# Nanobody mutations against a DUF5659 domain-containing protein

The target is a DUF5659 domain-containing protein from Hymenobacter sp. PAMC 26628.

Target sequence: MGFTQSATALEAATIFSSFNINNILVQYTDDDSVMFEFLQAGTYFLLEVFGDGDIAYLRRQGREEPVAYDIRREDLYTTIESMYAAIVGSNVQQ

Starting nanobody, numbered sequentially along the chain: QVQLVETGGGLVQAGGSLRLSCAASGSTSKILIFGWFRQAPGKEREFVATIVYRVDETYYADSVKGRFTISRDNGKNMVYLQMHSLKPEDTAIYYCAALKYTSGRKPLEFDYWGQGTQVTVSS

All structures and binding effects described here are computed predictions, not measurements.

## 1. L32R

The first mutant alters CDR1 of the starting nanobody, which serves as the template, the best design so far. Binder L32 packs against target A56.

In the predictions, L32R appears to compromise binding severely. No reliable pose emerges, so new contacts cannot be assigned. A long, charged arginine probably fits poorly where leucine meets a small nonpolar residue.

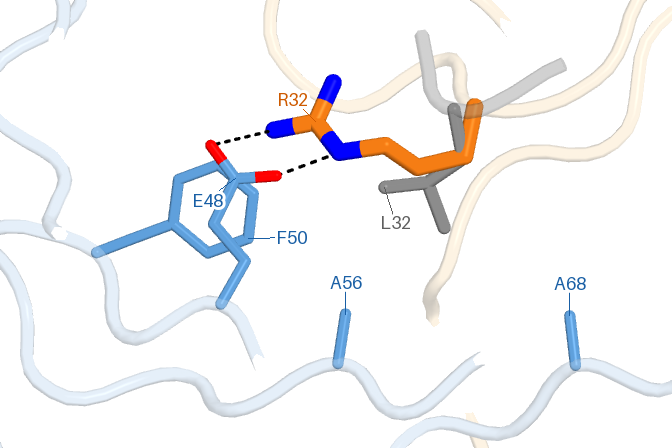
L32R near target E48, F50, A56 and A68, with the old side chain gray, the new one orange and target residues blue. The close-ups each come from a single predicted structure, whose polar contacts are dashed; some don't hold up in repeat predictions, and the text doesn't count them.

## 2. S29D and S103N

Binder S29, in CDR1, has no stable target contact, while S103, in CDR3, grazes target D70.

This mutant is predicted to bind more loosely than the template. D29 remains unengaged. The N103 backbone hydrogen-bonds to D70, but binder Y101 loses its own bond to that residue. The exchange may be unfavorable, or D29 may be unwelcome near an acidic surface; the effects cannot be separated.

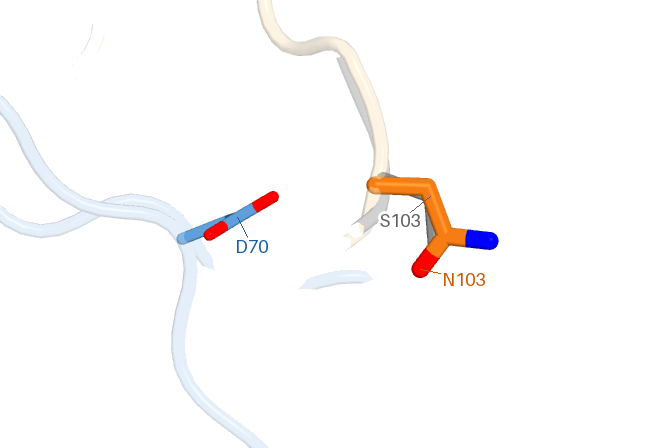
S103N beside target D70.

## 3. S29Y and K30Y

Both CDR1 positions become tyrosine. Binder S29 has no lasting contact, whereas K30 packs on target F50 and forms salt bridges with D52 and D54.

Set against the template, the mutant's predicted binding is far inferior, and its placement is uncertain. Loss of the lysine's charge is a plausible cause, though the added bulk could also interfere.

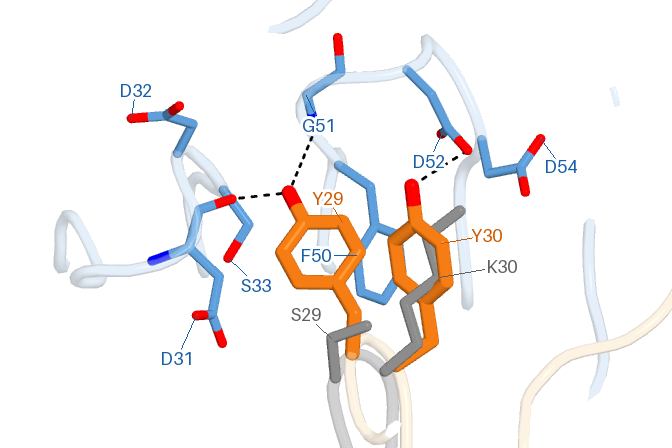
S29Y and K30Y near target D31, F50, D52 and D54.

## 4. K30A

This mutation shortens binder K30 alone, removing the side chain that reaches target F50, D52 and D54.

K30A appears in the modelling to weaken binding greatly, and again there is no dependable pose. Losing the lysine is therefore damaging even without added bulk. It probably suits this site because its hydrocarbon stem can lie on the phenylalanine while its charged tip meets the aspartates.

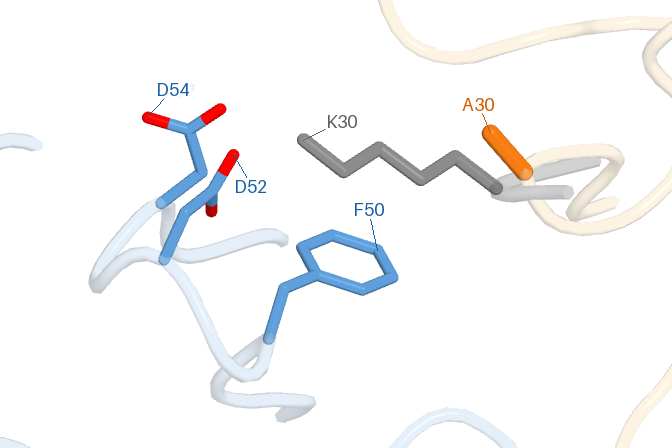
K30A, overlaid on the earlier design's pose, with target F50, D52 and D54.

## 5. Y101W and L108F

Both mutations enlarge CDR3 residues. Binder Y101 packs on target F50, D54, I55 and D70 and hydrogen-bonds to D70. Binder L108 rests on target A68 and Y69, with a backbone-to-backbone hydrogen bond to A68.

The mutant is expected to bind much more loosely than the template. No convincing pose is found. Larger rings may crowd the target's strands, but neither mutation can be singled out.

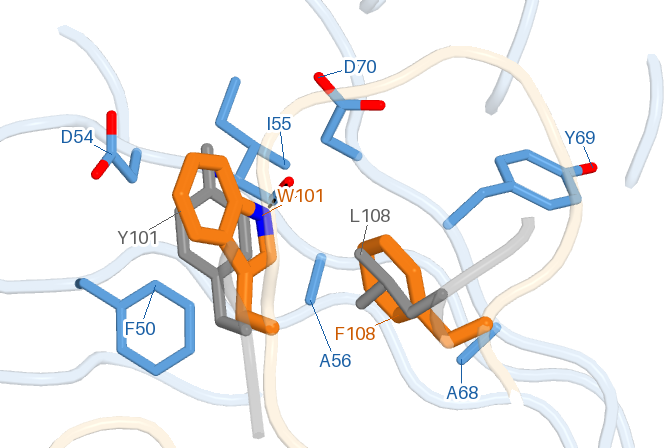
Y101W and L108F near target F50, D54, I55, A68, Y69 and D70.

## 6. Y101W and K106L

Tryptophan again replaces binder Y101, which lies against target F50, D54, I55 and D70. It is now paired with a change at binder K106, which packs on target Y69.

Compared with the template, predicted binding is inferior. W101 packs on F50, D54, A56 and D70 and hydrogen-bonds to D70 and the I55 backbone, while L106 still touches Y69. These contacts do not explain the decline. Since tryptophan can be accommodated here, L108F may have contributed to the previous mutant's uncertain pose.

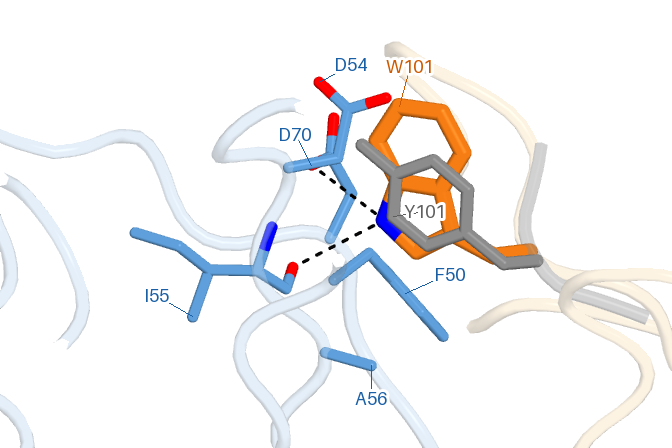
Y101W among target F50, D54, I55, A56 and D70.

## 7. Y59L

Binder Y59, in CDR2, lies along target R60 and the loop from R63 to P66, hydrogen-bonding to the R63 backbone.

By prediction, Y59L appears to be neutral, and the template stays. Leucine keeps only the packing on R60 and R63. The tyrosine's wider contacts apparently add little, perhaps because loop surfaces are often exposed and mobile.

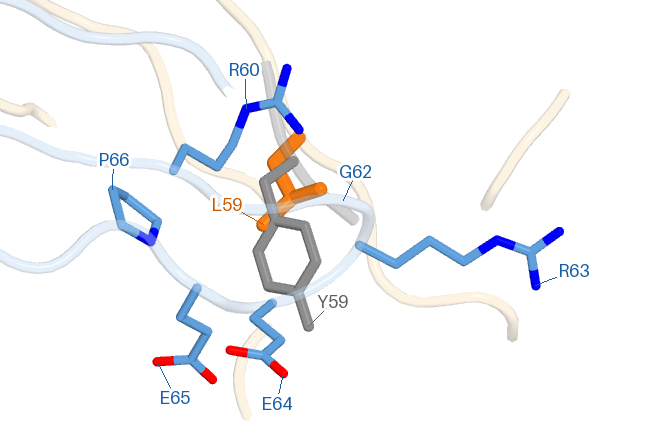
Y59L beside target R60 and the R63 to P66 loop.

## 8. Y101A

This mutation removes the ring of binder Y101, which packs on target F50, D54, I55 and D70, and the hydroxyl that can bond to D70.

The modelled mutant is likely to bind far more loosely than the template. A101 touches only F50. The backbones of binder T102 and S103 now bond to D70, and binder K30 packs on D54, but binder E57 loses its packing on target Y44 and binder Y59 its contact with target R63. The ring probably both fills this site and helps position the nanobody.

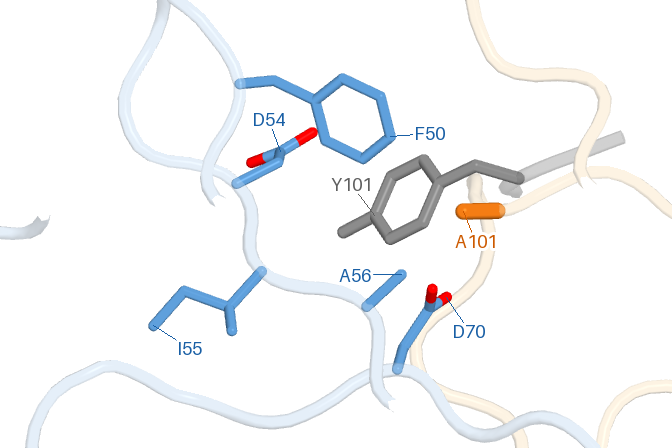
Y101A with target F50, D54, I55, A56 and D70.

## 9. V55A

Binder V55, in CDR2, only brushes target Q27, E37 and Y44.

Set against the template, the mutant's predicted binding is superior, and it becomes the new template. A55 itself merely grazes target M35, E37 and Y44. However, binder V52 now packs on Y44, and binder Y101 on target A56. Removing the branched side chain may let the neighboring residues settle closer.

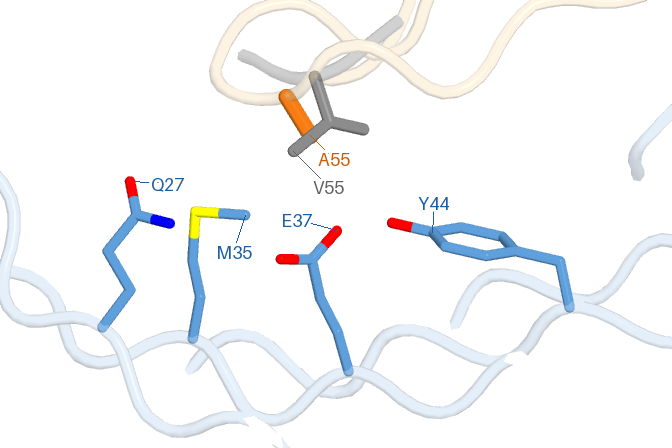
V55A near target Q27, M35, E37 and Y44.

## 10. E57D and P107Y

Binder E57, in CDR2, packs on target Y44 and forms a salt bridge with R60. Binder P107, in CDR3, rests on target Y69.

In the calculations, the pair appears to boost binding, and both mutations join the template. D57 preserves the glutamate's contacts, while Y107 covers target V67 as well as Y69. Binder T50 packs on target P66, and the binder K106 backbone pairs with that of target D70, although binder R54 loses its salt bridge to target E48. Replacing proline may help CDR3 lie along the target strand, but the shorter acid could equally contribute.

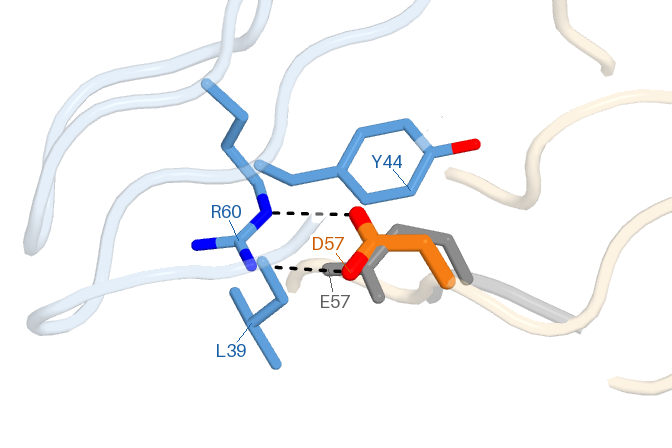
E57D with target L39, Y44 and R60.

## 11. K106S

In the current template, binder K106 meets target D70 through a backbone-to-backbone hydrogen bond.

The mutant's predicted binding is on par with the template's, and K106S is not kept. Serine preserves the bond, and the backbone of binder R105 also bonds to D70. A main-chain contact plausibly explains why the lysine is dispensable.

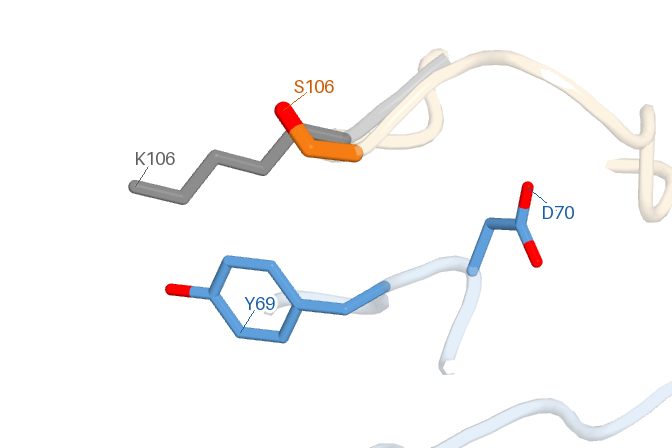
K106S beside target Y69 and D70.

## 12. A55K

Lysine replaces binder A55, which lightly touches target M35, E37 and Y44.

Compared with the template, computed binding is inferior. Yet K55 hydrogen-bonds to target Q27, packs on E37 and forms a salt bridge with it. These gains may not repay the cost of confining and desolvating a long, charged side chain. As alanine also outperforms valine, small size seems to matter most here.

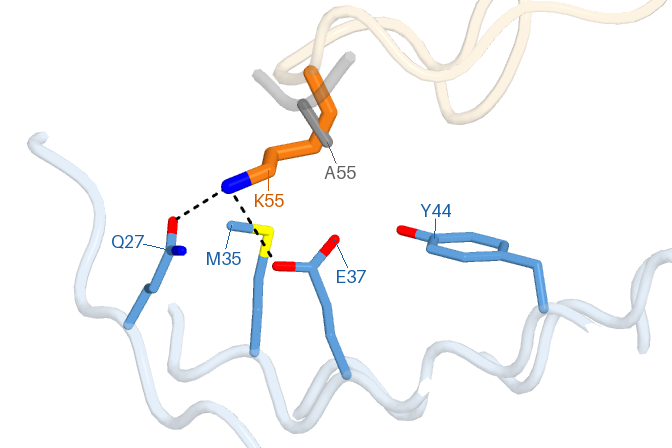
A55K near target Q27, M35, E37 and Y44.

## 13. I33V and L99M

Binder I33, in CDR1, packs on target L58 and P66. Binder L99, in CDR3, packs on target A68.

The predictions suggest that this pair compromises binding, so neither is kept. V33 only skims L58, and M99 scarcely reaches A68. Both mutations are conservative, yet both loosen nonpolar packing, and either could account for the loss.

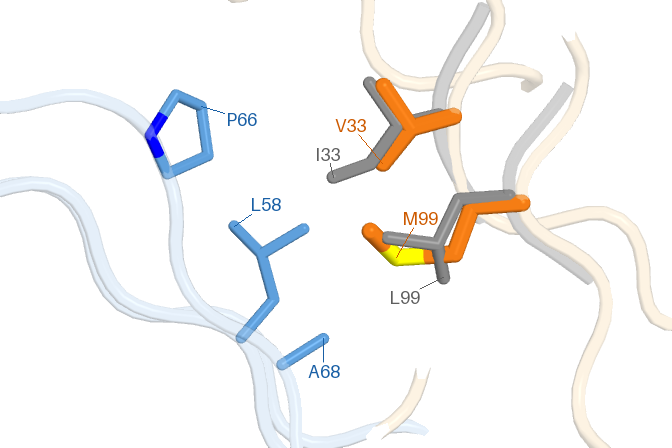
I33V and L99M with target L58, P66 and A68.

## 14. Y53R

Binder Y53, in CDR2, makes only glancing contact with target D31 and M35.

The mutant is expected to bind about as tightly as the template, which is retained. R53 grazes D31 without forming a salt bridge, and binder K65 sits near the like-charged target R63. Position 53 seems too peripheral for a complementary charge to help.

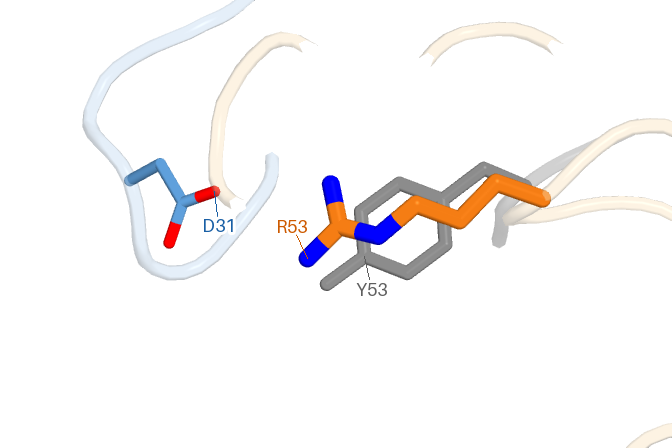
Y53R near target D31.

## 15. V52P

Binder V52, in CDR2, packs against target Y44.

Set against the template, the mutant's predicted binding is superior, so V52P is carried forward. P52 keeps the Y44 contact, and binder A55 now packs there too. Binder D57 reaches target L39, and binder Y59 hydrogen-bonds to the backbone of target E65, while binder F47 loses its packing on E65. Proline restricts the backbone and may hold CDR2 in a shape that fits this surface.

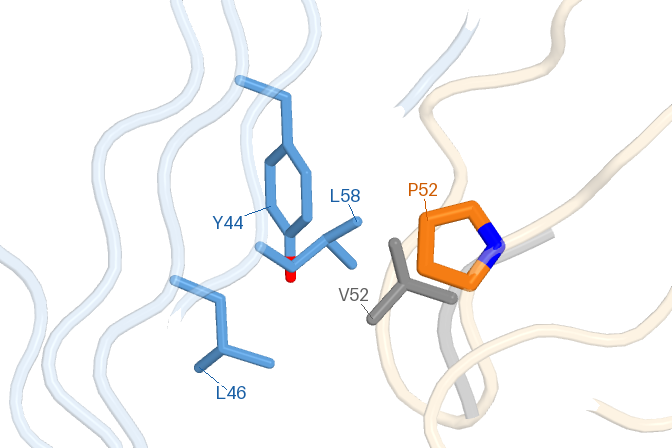
V52P with target Y44, L46 and L58.

## 16. K100A

Binder K100, in CDR3, has no persistent contact with the target.

In the modelling, K100A appears to be neutral and is not adopted. A100 is also unengaged; binder S29 gains packing on target D31, while binder Y101 loses it on target A56. Unlike binder K30, this lysine has no steady acidic partner on the target, which probably makes it expendable.

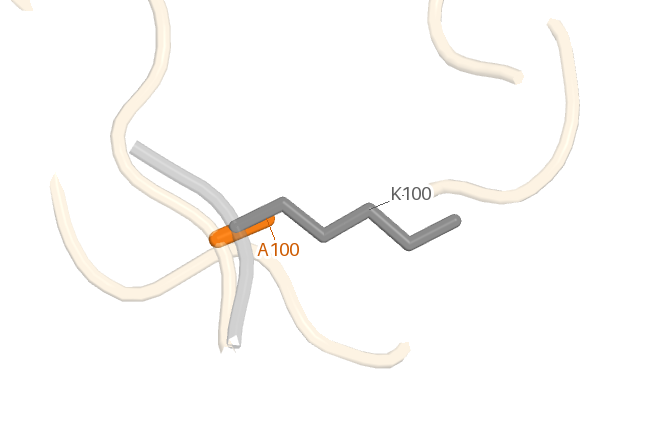
K100A, with no target residue close enough to be drawn.

## The final design

The best design is mutant 15, which carries V52P, V55A, E57D and P107Y. It is predicted to bind far better than the starting nanobody, and its interface is modelled with confidence.

Final sequence: QVQLVETGGGLVQAGGSLRLSCAASGSTSKILIFGWFRQAPGKEREFVATIPYRADDTYYADSVKGRFTISRDNGKNMVYLQMHSLKPEDTAIYYCAALKYTSGRKYLEFDYWGQGTQVTVSS

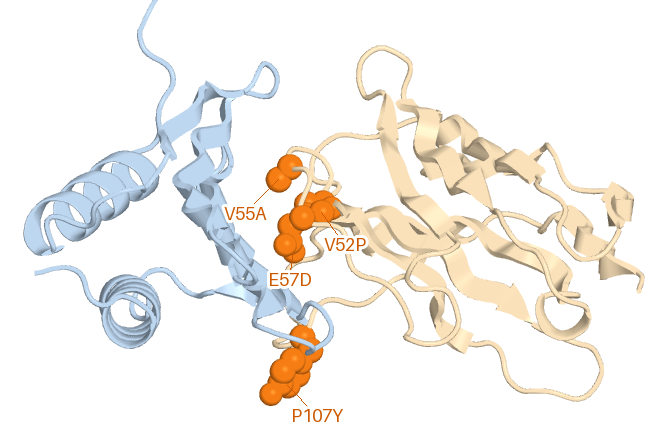
The final complex, with the target pale blue, the binder pale orange and side chains that differ from the start as orange spheres.

## What the target wants

The predictions favor a lysine at binder position 30, facing target F50, D52 and D54, and a tyrosine at 101, spanning target F50 to D70. They also favor nonpolar packing by binder L32, I33 and L99 on target A56, L58, P66 and A68.

In CDR2, the preferred arrangement is proline at 52 and alanine at 55 against target Y44, with an acid at 57 for target R60. Binder R54 pairs with target D30 and D31, though its importance is untested. In CDR3, the backbone at 104, 106 and 108 bonds to target D70 or A68, and Y107 covers target V67 and Y69. The predicted benefit of Y107 is seen only together with D57.

Binder positions 53, 59, 100 and 106 tolerate the single mutations tried. The predictions argue against removing K30 or the ring at 101, placing arginine at 32, or enlarging residue 55, even to gain a salt bridge. Tryptophan at 101 and the conservative changes at 33 and 99 also merit caution, although they are tested only in pairs.